User: The target is a DUF1934 domain-containing protein from Streptococcus: MKLQLTNHIRFGDETEIIQEIHDCEWREKGGYQYLIYQNTDKEKVVIKYNETELTMSRFSNPQSIMKFFAGKKVLIALPTPMGVQQFLTDTSHYHLDCSCQKLDLHYHLLQAQTEMLFASYHLELSWD
The starting nanobody is: EVQLAESGGGLVEPGGSLRLSCAASGRSLSIFPVGWGRQAPGKQRELVATILPSGNTEYVDSVKGRFTISRDNAKNTVYLQMNSLKPEDTAVYYCNAYRILVDGQVKQSWGQGTQVTVSS

A model of the two together, with the target as the first chain:
């Protein structure tokens, strides 16, 4: 099974596209669906999702967790070159198409303290 | 891919000032956090200042109040104004652009660097 991630980093009319293609495993447990793959650094990544939320866990040392909830802001903490920083994921669009095996996720990363924009993203997941 | 080119380094006396420039090509800087890192002899490279797409700025404690990062989007250029320079500011200064991927990985682009030497 192949997983394709296409992420558009956006600001105004400017866009950078980051595309990844990985071999993946698909599983279902406890009302959630899972996509499991290795990234380019050979770290395990688990995408846990349903109709309203997605959690992306990268098994680095320490572990990184990106969490998204449809129509809501979610607090996360990430290592950055400026140290560990807190962000909000602000999800404006979340669409799961189970029949087509696709997920669309539009989100902002906001600095948690100020809610000022760090970056904007349109993510497309597809697996088959 | 963004390509970054630094300029404006040199030799300066303690208490002096320098302005570093970072010109970008291949990609607009307006969509990334852009910053300046430095590497002193025998030390690891560390970011000291960042400007976000929003215009918000961040600094490490050792340069707060002395260094100012700014961006000119029309010129696709980022600046570091360094005032009240100290001998411990001596380093190669590198321009940086980074982004956070959806899995939390950080992807960075660095320039070739410009030498700043602060000595009497």
């Amino acid at each position: 099974m192949k997983l394709q991630l296409t992420n558009h980093i956006r600001f105004g009319d400017e866009t950078e596209i980051i595309q990844e293609i990985h071999d993946c495993e698909w599983r279902e447990k406890g009302g959630y669906q899972y996509l499991i793959y290795q990234n380019t650094d050979k770290e395990k990544v688990v995408i846990k999702y349903n109709e309203t939320e997605l959690t992306m866990s990268r098994f680095s040392n320490p572990q990184s967790i990106m969490k998204f909830f449809a129509g809501k802001k979610v607090l996360i903490a990430l290592p950055t070159p400026m140290g560990v920083q807190q962000f909000l994921t602000d999800t404006s669009h979340y669409h799961l198409d189970c029949s087509c095996q696709k997920l669309d996720l539009h989100y902002h990363l906001l600095q948690a303290q100020t809610e000022m924009l760090f970056a904007s993203y349109h993510l497309e997941l597809s697996w088959d | 891919e963004v390509q970054l080119a630094e300029s404006g380094g040199g030799l300066v006396e303690p208490g002096g000032s320098l302005r570093l420039s970072c010109a970008a090509s291949g990609r607009s800087l307006s969509i990334f956090p852009v910053g300046w890192g430095r590497q002193a002899p025998g030390k690891q490279r560390e970011l000291v200042a960042t400007i976000l797409p929003s215009g918000n700025t961040e600094y490490v404690d050792s340069v707060k109040g002395r260094f100012t990062i700014s961006r000119d989007n029309a010129k696709n250029t980022v600046y570091l104004q360094m005032n009240s320079l100290k001998p411990e500011d001596t380093a190669v200064y590198y321009c940086n652009a980074y982004r956070i991927l959806v899995d939390g990985q950080v992807k960075q682009s660095w320039g070739q660097g410009t030498q700043v030497t602060v000595s009497s």
How does it sit?

Expert: Structures and outcomes here are computed, with each effect resting on a prediction model's rating of the interface. Numbering is sequential along each chain, not an antibody scheme. CDR1 (binder 27–33) lies against target strand residues F11, E14 and E16. CDR2 (50–59) meets target Q111 and F118, while CDR3 (98–108) reaches across target R58, P81 and a hydrophobic patch around F87.

User: What do I31->F, S54->D and D103->N do?

Expert: I31 contacts target F11, E14 and E16, S54 hydrogen-bonds to target L117's backbone, and D103 meets target M56 and R58. Predicted affinity decreases sharply. N103 preserves its contacts, but F31 keeps only E14 and D54 loses the bond, so those two replacements are the likelier causes.

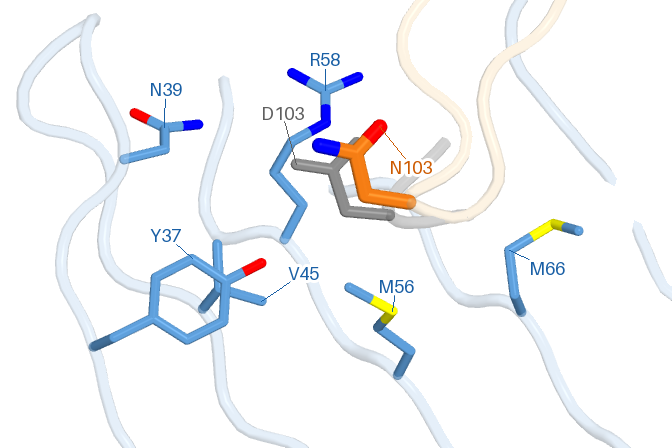
D103->N near target M56 and R58, with the old side chain gray, the new orange and target residues blue. In every panel, a dashed line is a polar contact in that particular model; the text follows the consensus of the predictions, so the two can differ.

User: And T50->L, S54->E and D103->G?

Expert: T50 grazes target M82, S54 bonds to target L117, and D103 rests on target M56 and R58. This variant is expected to hurt. L50 settles against M82, but E54 trades its bond for contact with target M116, and G103 keeps only a backbone bond to R58. Those losses may outweigh the gain.

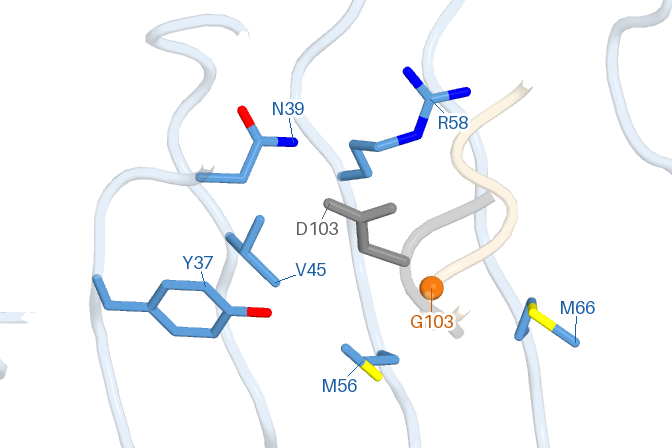
D103->G near target M56 and R58.

User: What about S54->N, D103->A and Q108->E?

Expert: S54 and D103 have the same partners as before, and Q108 touches target P81. Predicted affinity decreases. The binder shifts, and although A103 and E108 stay in contact, N54 loses the L117 bond, possibly loosening CDR2.

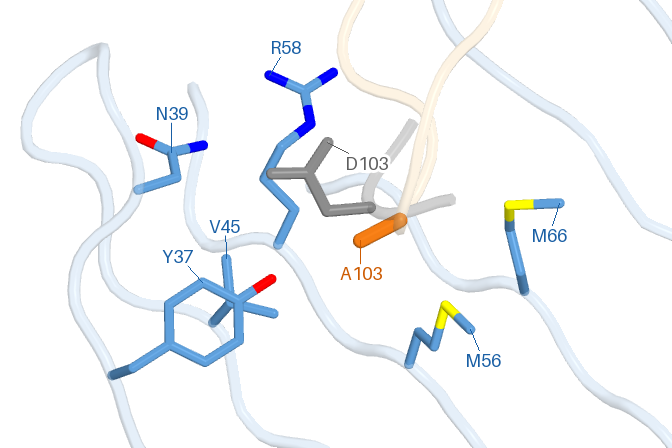
D103->A near target M56 and R58.

User: How do S28->Y, L52->I and G104->S fare?

Expert: S28 touches target E14, L52 meets target Q111 and F118, and G104's backbone bonds to target R58. Predicted affinity is essentially unchanged, so the parent stays. Y28 and I52 keep their partners, while S104 bonds to target R58 and S64. Contacts lost elsewhere may offset this.

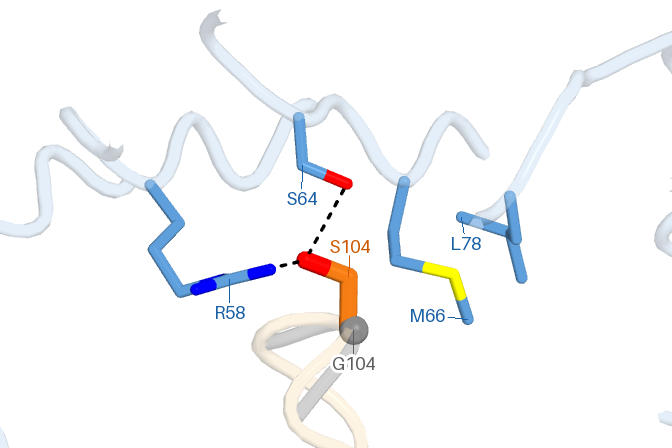
G104->S near target R58, S64 and M66.

User: What about F32->W, D103->S and G104->Y?

Expert: F32 leans on target E16, while D103 and G104 both bond to target R58 through their backbones. These replacements are expected to hurt badly. W32 leaves E16, Y104 spreads over target V45, M56 and M66, both R58 bonds vanish and the binder shifts. Tyrosine may be too bulky where serine fits.

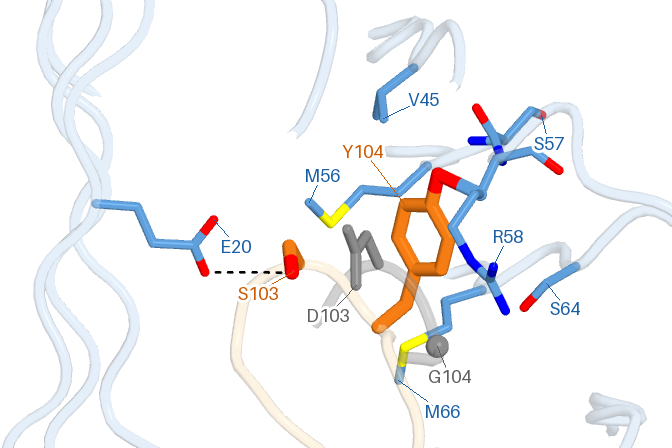
G104->Y and D103->S near target M56, R58 and M66.

User: And S30->V, D103->A and Q105->K?

Expert: S30 only brushes target F11 and E14, D103 meets target M56 and R58, and Q105 also touches R58. Predicted affinity increases, making this the parent. V30 contacts E14, A103 adds a backbone bond to target S64, and K105 bonds to target T40 and forms a salt bridge with target D41. That charge pairing plausibly contributes. A103 also appears in a losing variant, so its own effect is unclear.

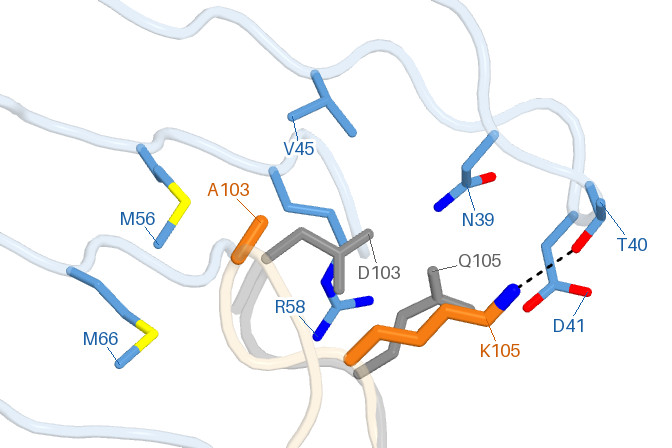
D103->A and Q105->K near target T40, D41 and R58.

User: What do S28->E, L52->R and Y98->T do?

Expert: S28 touches target E14, L52 target Q111 and F118, and Y98 target P81. Predicted affinity decreases steeply. The binder moves, and none of the new residues makes a firm contact. Losing two large nonpolar surfaces probably matters, and E14 may repel E28.

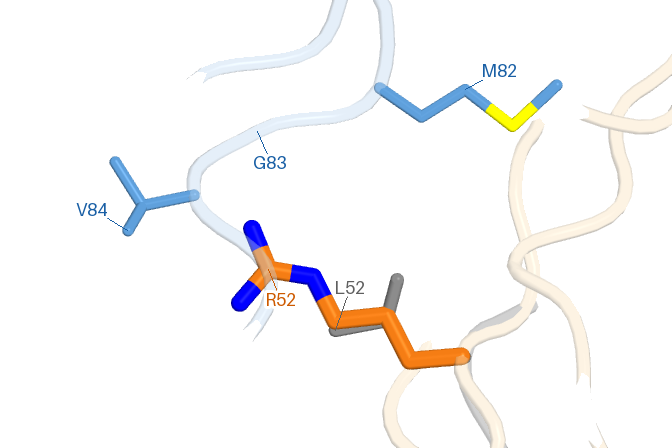
L52->R near target M82, with the old binder laid onto the new pose.

User: How about P53->S, Y59->H and I100->S?

Expert: P53 touches target F11, Y59 has no stable partner, and I100 nestles among target L78, F87, L109 and F118, its backbone bonded to target Y121. This is expected to hurt greatly. S53 keeps F11 and H59 remains free, but S100 hardly reaches the patch. Serine is probably too small and polar there.

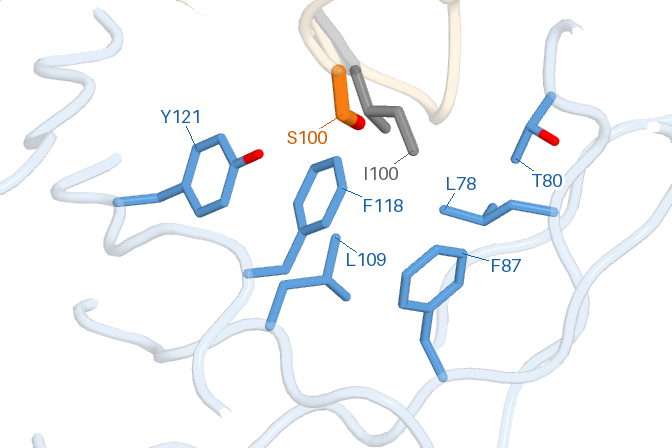
I100->S near target L78, F87, L109 and F118.

User: And N56->S, Y98->W and V106->L?

Expert: N56 bonds to target Q111 and touches target M116, while Y98 and V106 rest on target P81. The variant is expected to help and becomes the parent. S56 keeps the bond, W98 stays on P81, and L106 also reaches target T80. Larger hydrophobic side chains may cover this target loop better.

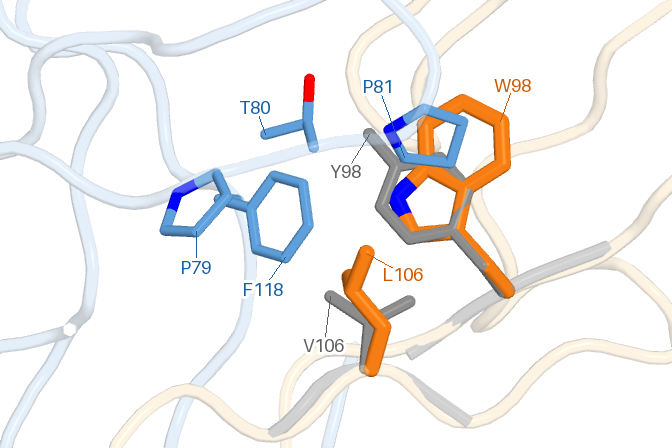
Y98->W and V106->L near target T80 and P81.

User: What about P33->L, P53->N and L106->I?

Expert: P33 touches target F118, P53 target F11, and L106 target T80 and P81. Predicted affinity decreases. L33 and N53 keep their partners, and N53 adds a bond to F118's backbone, but I106 loses T80 and binder S56 loses its bond. These contacts leave the cause unclear.

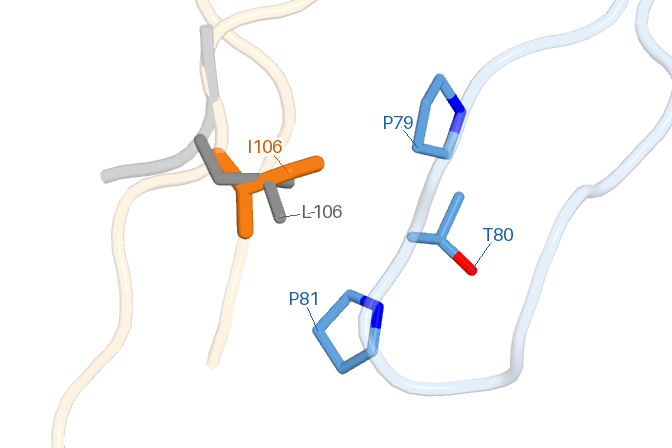
L106->I near target T80 and P81.

User: How do E58->G, R99->P and L106->F fare?

Expert: Binder E58 touches target M82 and bonds to target Q85, R99 forms a salt bridge with target E16, and L106 covers target T80 and P81. A large decrease in affinity is predicted. G58 and P99 lose their polar interactions, and F106 trades P81 for target P79. The missing bridge is a likely cost, and proline may also distort CDR3.

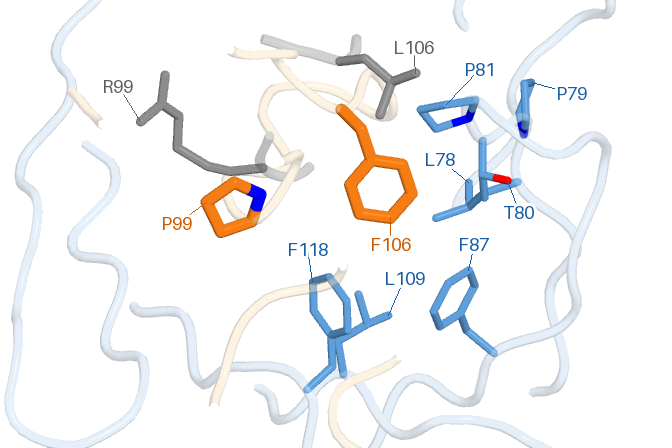
L106->F and R99->P, with target P79, T80 and P81.

User: And S28->D, R99->S and L106->W?

Expert: S28 touches target E14, R99 pairs with target E16, and L106 lies on target T80 and P81. These are expected to hurt severely. The binder shifts, D28 disengages and S99 cannot bridge to E16, although W106 reaches target F87 and F118. Adding negative charge while removing positive charge probably suits this acidic strand poorly.

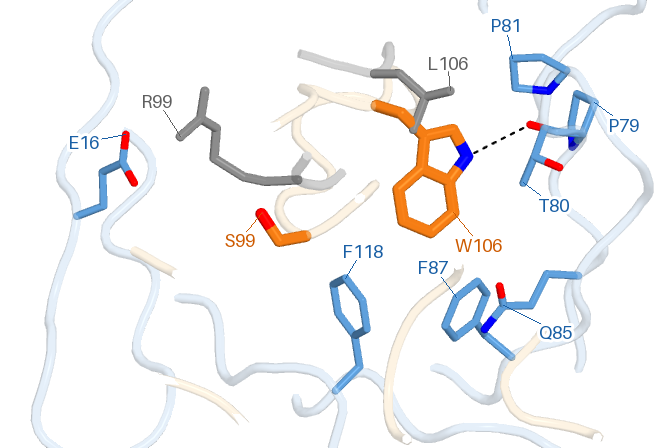
L106->W and R99->S near target E16, T80 and F87.

User: What do I31->L, P33->A and L106->I do?

Expert: I31 contacts target I9, R10, F11, E14 and T15, P33 touches target F118, and L106 target T80 and P81. Predicted affinity increases, and all three replacements enter the parent. L31 trades I9 and T15 for target E16, A33 keeps F118, and I106 keeps only P81. Since I106 also occurs in a losing variant, a better CDR1 fit is a plausible explanation.

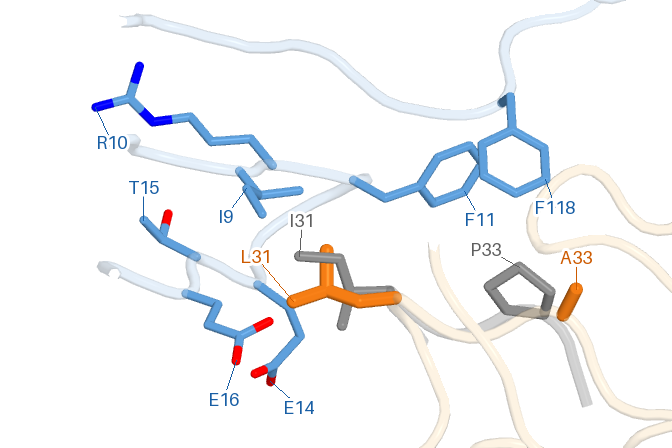
I31->L and P33->A near target F11, E14, E16 and F118.

User: What about S54->Y, R99->D and I100->Y?

Expert: In this parent S54 bonds to target Q111, R99 pairs with target E16, and I100 fills the hydrophobic patch. Predicted affinity decreases greatly. Y54 gains nonpolar contacts but loses its bond, Y100 stays in the patch without the bond to target Y121, and D99 puts a negative charge beside E16. Repulsion in place of attraction probably contributes.

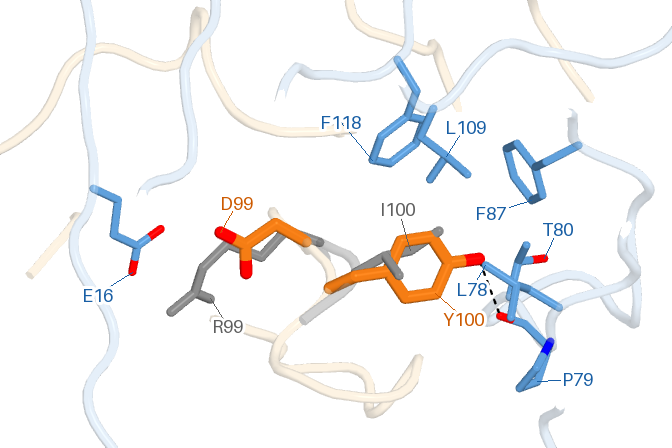
I100->Y and R99->D near target E16, F87 and F118.

User: And E58->Y, L101->K and I106->L?

Expert: Binder E58 now skims target M82 and Q85, L101 touches target I18, and I106 target P81. Predicted affinity holds about level, and the parent stays. Y58 contacts M82 and bonds to target Q111, K101 keeps I18, and L106 regains target T80. Extra contacts need not improve the prediction.

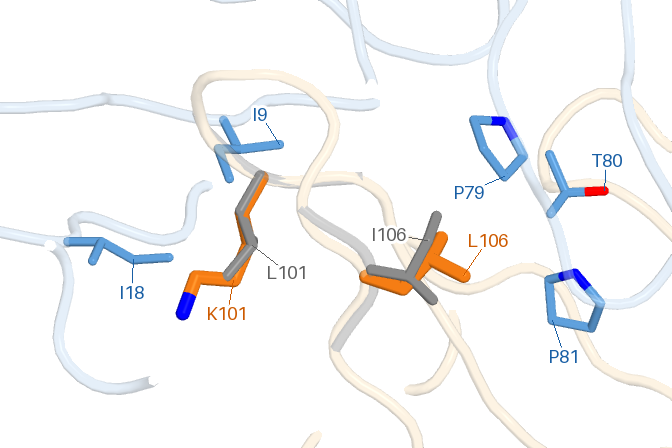
I106->L and L101->K near target I18, T80 and P81.

User: Which design is best overall, and what does this target want?

Expert: The best carries S30->V, I31->L, P33->A, N56->S, Y98->W, D103->A, Q105->K and V106->I. Its interface is confidently modelled, with predicted affinity far above the start's.
Its sequence is: EVQLAESGGGLVEPGGSLRLSCAASGRSLVLFAVGWGRQAPGKQRELVATILPSGSTEYVDSVKGRFTISRDNAKNTVYLQMNSLKPEDTAVYYCNAWRILVAGKIKQSWGQGTQVTVSS

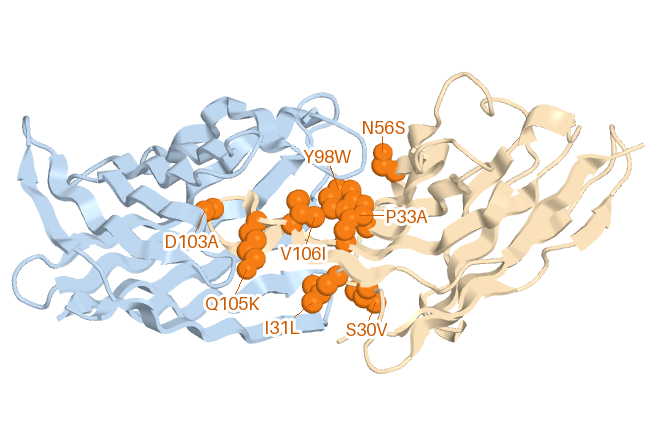
The final complex, with the target pale blue, the binder pale orange and side chains differing from the start as orange spheres.

Because replacements come in groups, individual roles remain inferences. The predictions favor a hydrophobic core: I100 in the target's L78, F87, L109 and F118 patch, L52 against target F118, and an aromatic at 98 with leucine or isoleucine at 106 over target P81. They favor positive charges at binder 99 and 105, facing target E16 and D41. Aliphatic residues at 30 and 31 suit the strand around target F11, serines at 54 and 56 bond to target Q111, and small residues at 103 and 104 allow backbone bonds to target R58. They disfavor variants that replace R99, I100 or S54, put acids at 28 near target E14, or add bulky aromatics at 31, 104 or 106.